Scientist: Our target is an mRNA interferase from Treponema, and we have a 67-residue minibinder for it.

Target sequence: MTRGEIWLVDFGVPSGSEAGYRRPAVVIQNNDFNKSNISTCIVVPLTSNMILSEYTPNVIVPKSDSGLSKDSVVVIPLVTTVNKFALIEKMSVMPKSYMKKISAGIIKVLELKEGM

Starting binder: DLYDDNLSDDEEREVILFIAYGFLRRILRRLKKATGKATRKELIRQARVVIRFIREFKRKNRRKAAQ

What is the site like?

Colleague: It spans loops, strands and helices, mixing hydrophobic patches with polar groups. The binder meets it with two helices and an N-terminal loop. All structures and binding outcomes here come from computation, not measurement. Each variant is compared with the parent sequence, the best design up to that point.

Scientist: Binder Asp1 grazes target Met91, and binder Ala20, in helix 1, rests on target Leu78. Is Asp1His/Ala20Pro a weaker or stronger partner?

Colleague: Weaker, the prediction says, with no reliable pose. Proline probably disrupts the helix, though the two changes aren't separated.

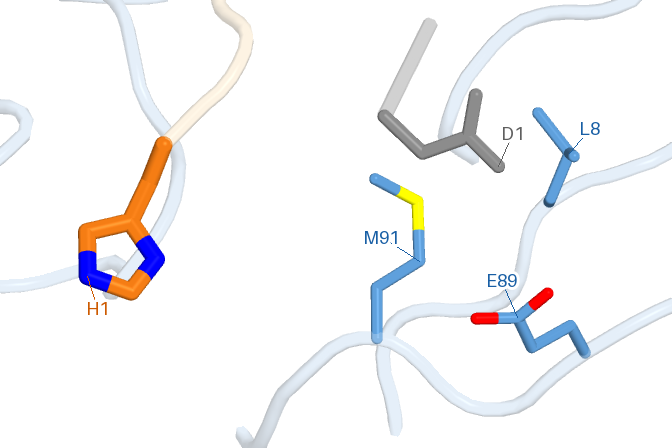
Asp1His overlaid on the parent's pose, with the old side chain gray, the new one orange, and target Leu8, Glu89 and Met91 blue. Each close-up shows one of several predicted models, with close polar atoms joined by dashes; only those that persist from model to model count as bonds in the text.

Scientist: Binder Phe23, in helix 1, lies against target Val79 and Thr80. Any binding penalty from Phe23Lys?

Colleague: None; it's a predicted bonus, and this becomes the parent sequence. Lysine touches target Leu78 and hydrogen-bonds to the backbone of target Pro77 and Val79. Those carbonyls likely suit an amine better than a ring.

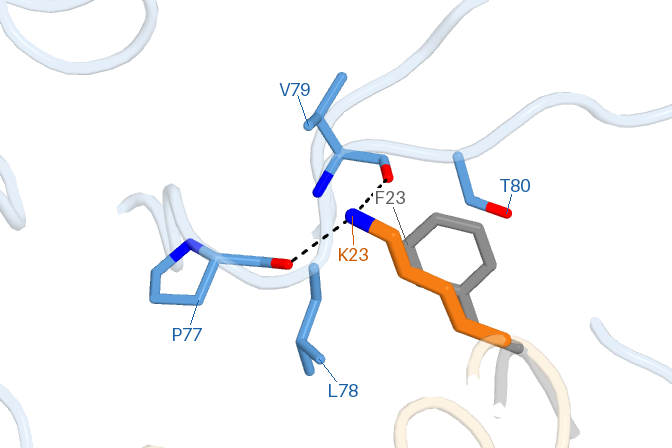
Phe23Lys beside target Pro77, Leu78, Val79 and Thr80.

Scientist: Binder Asp1 now has no stable contact. Is Asp1Ser bad news for binding?

Colleague: No, good news: predicted binding rises, and serine is carried forward. It has no stable partner either, so contacts don't explain the gain.

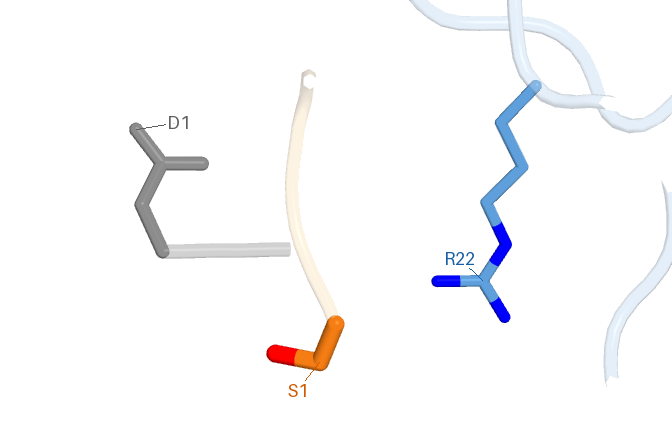
Asp1Ser near target Arg22, with the old binder overlaid on the new pose.

Scientist: Binder Val15, in helix 1, touches target Tyr21 and Arg23; binder Phe57, in helix 2, touches target Ile51 and Leu52. Is Val15Trp/Phe57Trp weaker or stronger?

Colleague: Weaker, as modelled. Both tryptophans reach more target residues, but binder Ile16 loses target Leu52, and binder Lys60 loses its salt bridge to target Glu54. The bulk may displace neighbouring contacts.

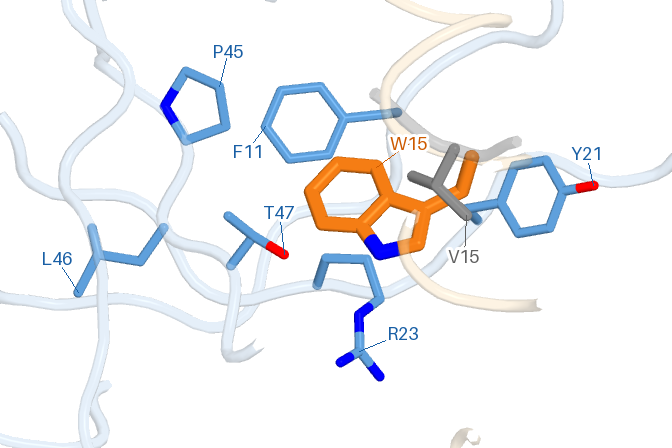
Val15Trp among target Phe11, Tyr21, Arg23, Pro45, Leu46 and Thr47.

Scientist: Binder Ile19, in helix 1, nestles against target Phe11 and Leu78. Any penalty from Ile19Tyr?

Colleague: Yes, a large predicted penalty, and no dependable pose emerges. This hydrophobic spot probably cannot house a long ring with a polar tip.

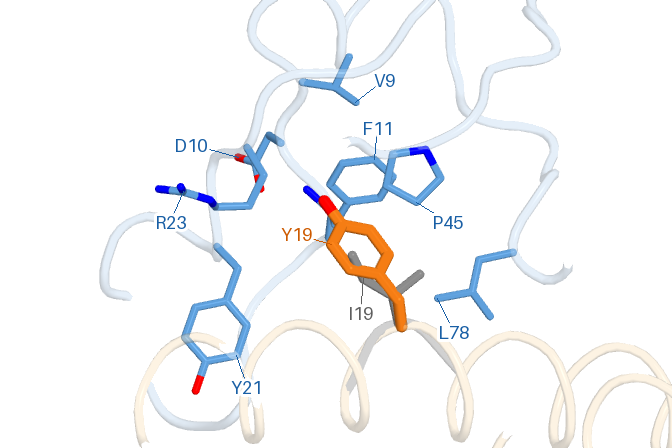
Ile19Tyr overlaid on the parent's pose, near target Phe11, Pro45 and Leu78.

Scientist: Binder Glu12, in helix 1, makes a salt bridge with target Arg23 and hydrogen bonds with target Thr47 and Ser48. Is Glu12Ser bad news?

Colleague: Yes, predicted binding suffers badly. Serine only brushes that patch, and the binder's loop loses hydrogen bonds, although binder Glu14 gains one to target Tyr21. Glutamate's reach and charge both seem to matter.

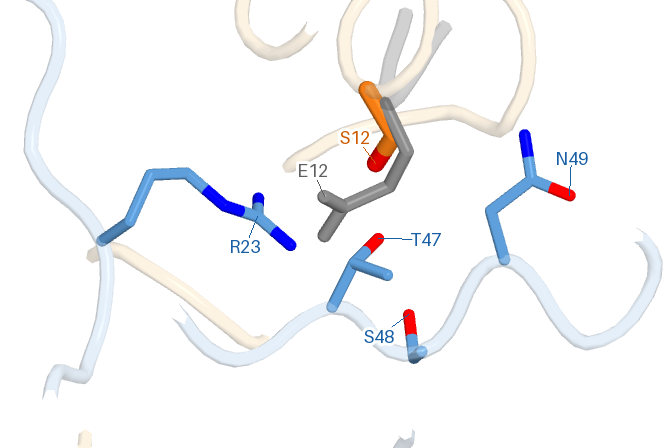
Glu12Ser facing target Arg23, Thr47, Ser48 and Asn49.

Scientist: Binder Phe18, in helix 1, covers target Gly12, Val13, Pro14 and Tyr21; binder Glu56, in helix 2, meets target Tyr55. Is Phe18Met/Glu56Ile weaker or stronger?

Colleague: Apparently neither, by prediction, so the parent sequence stays. Methionine reaches target Phe11, Val13 and Tyr21, and isoleucine keeps target Tyr55. Both positions look tolerant.

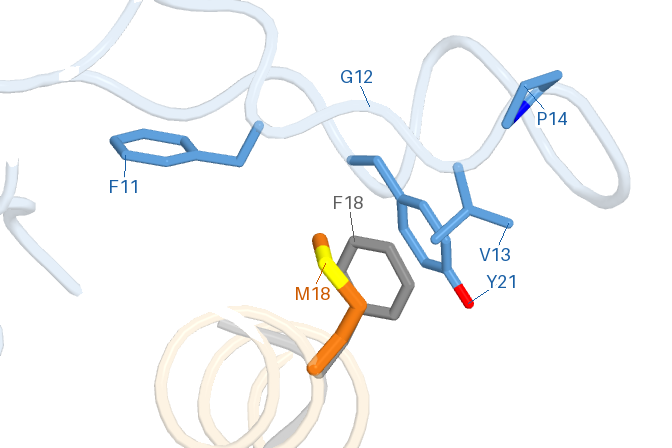
Phe18Met beside target Phe11, Gly12, Val13, Pro14 and Tyr21.

Scientist: Binder Phe53, in helix 2, sits among target Leu52, Tyr55, Val75, Pro77 and Leu78. Any penalty from Phe53Tyr?

Colleague: Yes, a heavy computed one. Tyrosine keeps all those neighbours except target Tyr55. Burying its hydroxyl in a greasy pocket probably costs hydrogen bonds to water without replacing them.

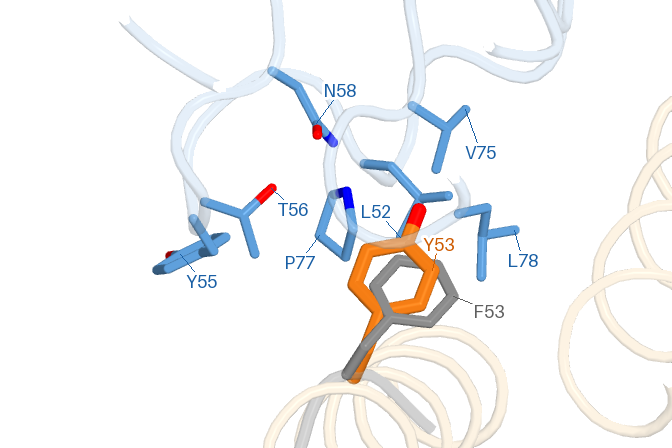
Phe53Tyr among target Leu52, Tyr55, Val75, Pro77 and Leu78.

Scientist: Back to binder Ala20, against target Leu78. Frankly, is Ala20Leu bad news?

Colleague: Yes, predicted binding falls sharply, leaving no trustworthy pose. The helix likely lies too close to the target here to fit leucine.

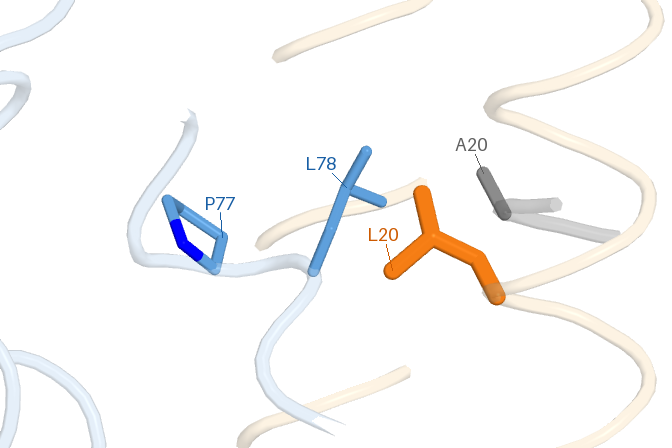
Ala20Leu beside target Pro77 and Leu78.

Scientist: Binder Arg45, in helix 2, hydrogen-bonds to the backbone of target Val109 and Leu110. Does Arg45Lys make a weaker or stronger partner?

Colleague: Neither, in the prediction, so arginine stays. Lysine forms a salt bridge with target Glu111 instead, plausibly an even trade.

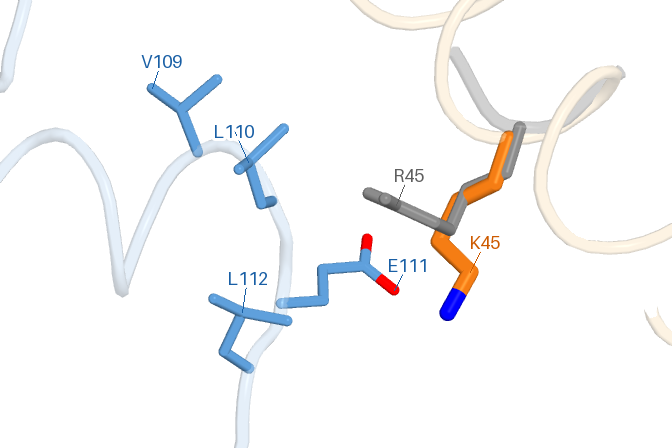
Arg45Lys near target Val109, Leu110 and Glu111.

Scientist: In helix 2, binder Phe57 leans on target Ile51 and Leu52, while binder Asn61 skims that isoleucine. Any penalty from Phe57Lys/Asn61Arg?

Colleague: Yes, a steep one is predicted. Lysine only grazes target Leu52 and Tyr55, and arginine finds no lasting contact. Two charged side chains probably suit this hydrophobic patch poorly, though neither can be blamed alone.

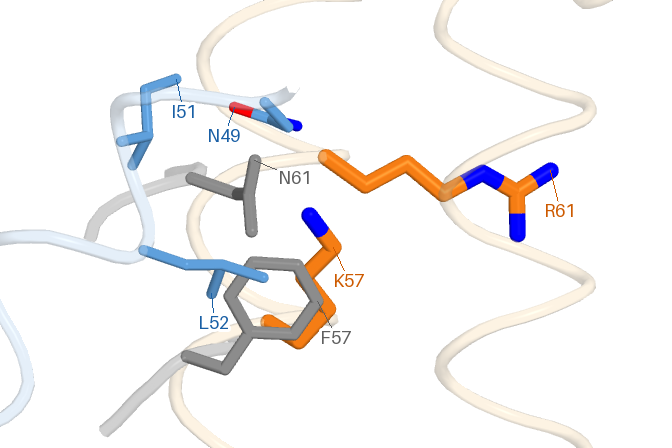
Phe57Lys/Asn61Arg opposite target Asn49, Ile51 and Leu52.

Scientist: In helix 1, binder Glu14 hardly reaches target Tyr21, and binder Ile16 presses on target Thr47 and Leu52. Is Glu14Tyr/Ile16Pro bad news?

Colleague: Yes, modelled binding suffers greatly, and the pose is uncertain. Proline, which cannot donate a helical hydrogen bond, is the likelier culprit, but tyrosine may contribute.

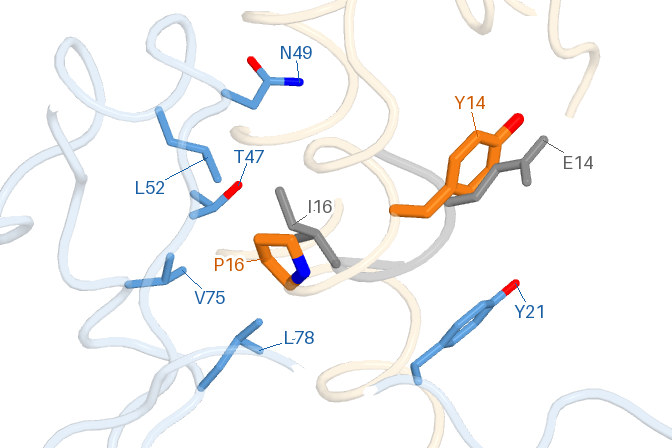
Glu14Tyr/Ile16Pro overlaid on the parent's pose, near target Tyr21, Thr47 and Leu52.

Scientist: Binder Phe18 covers the target loop around Val13, and binder Lys64, late in helix 2, touches target Ile51. Is Phe18Gly/Lys64Ala weaker or stronger?

Colleague: Neither, as computed, and the parent sequence stands. Only faint contacts with target Tyr21 and Ile51 remain at these positions, suggesting that both original side chains contribute less than their contacts imply.

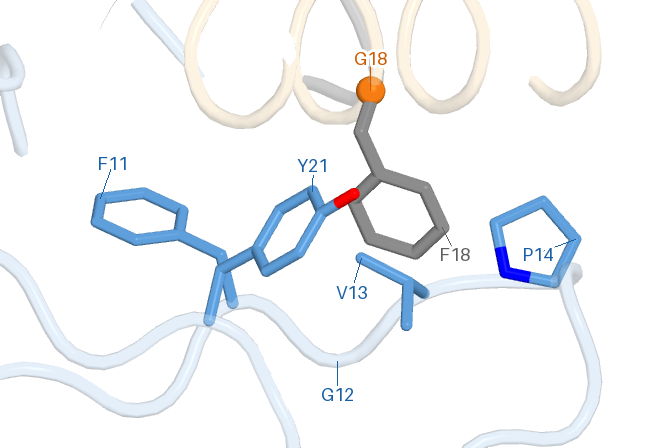
Phe18Gly beside target Gly12, Val13, Pro14 and Tyr21.

Scientist: With binder Val15 against target Tyr21 and Arg23, and binder Lys64 against target Ile51, is there any penalty from Val15Leu/Lys64Phe?

Colleague: Yes, a large one in the prediction. Both keep their partners, but binder Phe57 loses target Ile51, and binder Asp4 and Asp9 lose backbone hydrogen bonds. Crowding at position 15 would fit the tryptophan variant too, though neither variant isolates it.

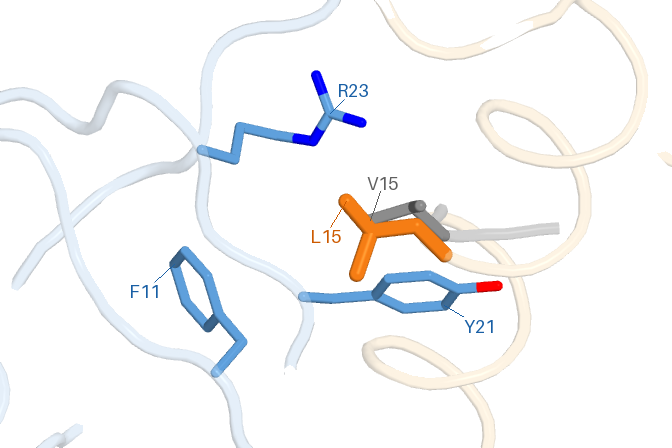
Val15Leu against target Phe11, Tyr21 and Arg23.

Scientist: Binder Arg13, in helix 1, just brushes target Asn49, as binder Asn61 does target Ile51. Is Arg13Ala/Asn61Leu bad news?

Colleague: No, very good news: predicted binding rises greatly, giving a new parent sequence. Alanine stays marginal, while leucine settles onto target Ile51. Hydrophobic cover and alanine's preference for helices may both help.

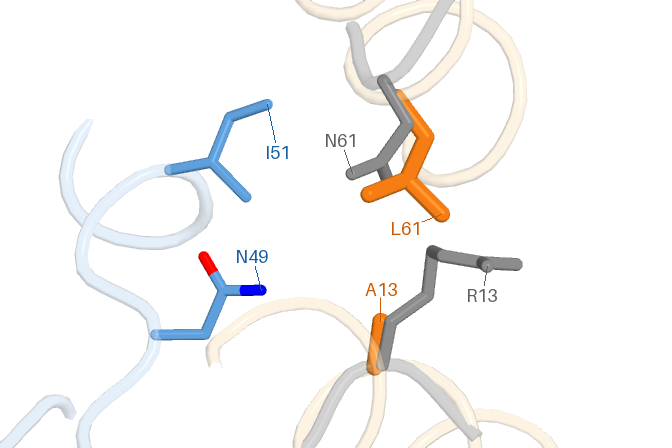
Arg13Ala/Asn61Leu near target Asn49 and Ile51.

Scientist: Binder Leu7, in the loop, rests on target Arg23. Is Leu7Asp weaker or stronger?

Colleague: Neither is predicted, so leucine stays. Aspartate lightly touches target Arg23 and Lys70, while binder Tyr3 moves from target Leu8 and Met91 to target Ser48, Leu68 and Lys70. The loop seems able to compensate.

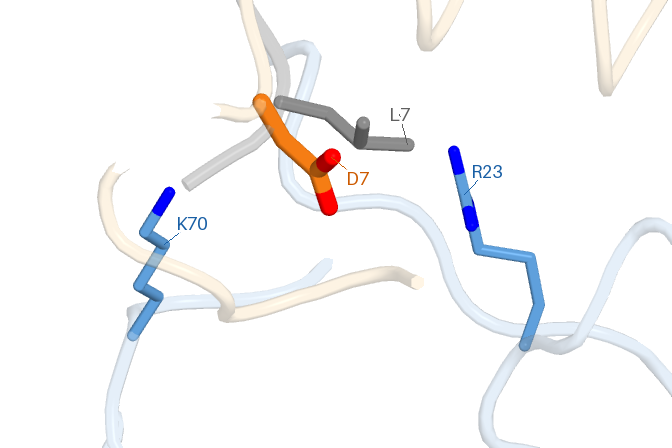
Leu7Asp near target Arg23 and Lys70.

Scientist: Binder Asp4, in the loop, hydrogen-bonds through its backbone to target Arg23. Binder Lys60, in helix 2, touches target Ile51 and Tyr55 and pairs with target Glu54. Any penalty from Asp4Asn/Lys60Met?

Colleague: None; it's a computed bonus, and both changes are kept. Asparagine retains the backbone bond, and methionine keeps lysine's neighbours without the salt bridge. Nonpolar packing may matter more than charge there, but the credit belongs to the pair.

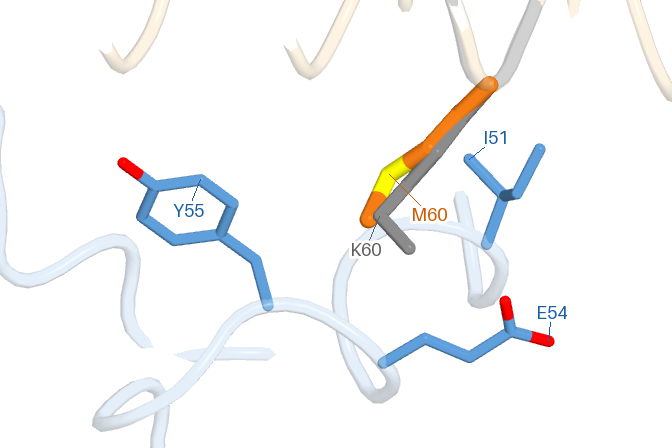
Lys60Met against target Ile51, Glu54 and Tyr55.

Scientist: Binder Glu12 still bonds to target Arg23, Thr47 and Ser48, and binder Ile19 contacts target Phe11, Pro45 and Leu78. Is Glu12Leu/Ile19Thr bad news?

Colleague: Yes, expected binding drops steeply, with no convincing pose, so the parent sequence stays. Leucine's side chain cannot make those polar bonds, and threonine probably fills the hydrophobic spot poorly.

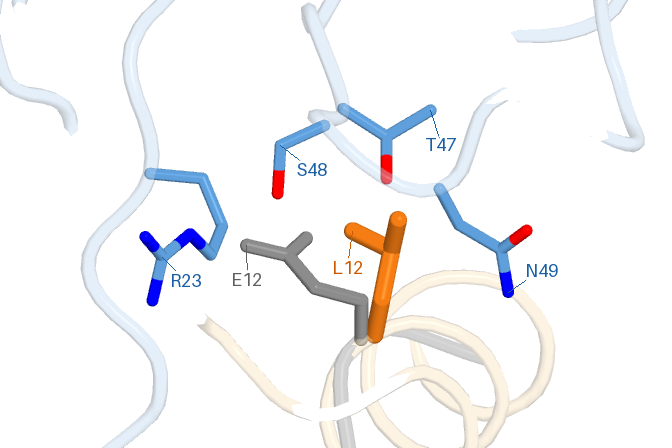
Glu12Leu overlaid on the parent's pose, facing target Arg23, Thr47, Ser48 and Asn49.

Scientist: Which design ranks best overall?

Colleague: The one carrying Asp1Ser/Asp4Asn/Arg13Ala/Phe23Lys/Lys60Met/Asn61Leu. Its predicted binding is far better than the starting binder's, and its interface is modelled with confidence.

Final binder: SLYNDNLSDDEEAEVILFIAYGKLRRILRRLKKATGKATRKELIRQARVVIRFIREFKRMLRRKAAQ

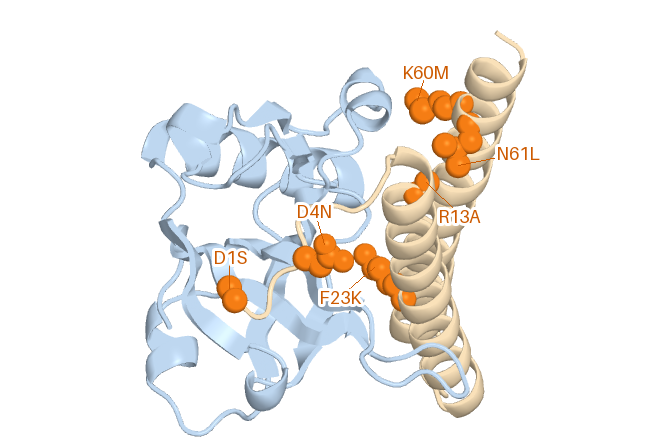
The final complex, with the target pale blue, the binder pale orange, and side chains that differ from the start as orange spheres.

Scientist: So what does this target want from a binder?

Colleague: The predictions favor a closely fitted hydrophobic centre, with binder Ile19, Ala20 and Phe53 around target Leu78. They favor two polar anchors beside it: binder Glu12 for target Arg23, Thr47 and Ser48, and binder Lys23 for the target's backbone. Around target Ile51, they lean toward nonpolar binder residues, namely Phe57, Met60 and Leu61, though that evidence comes from paired changes.

Binder positions 7, 18, 45 and 56 look more forgiving. The predictions argue against proline in helix 1, extra bulk at 19, 20 and perhaps 15, a hydroxyl on the ring at 53, and giving up the glutamate at 12.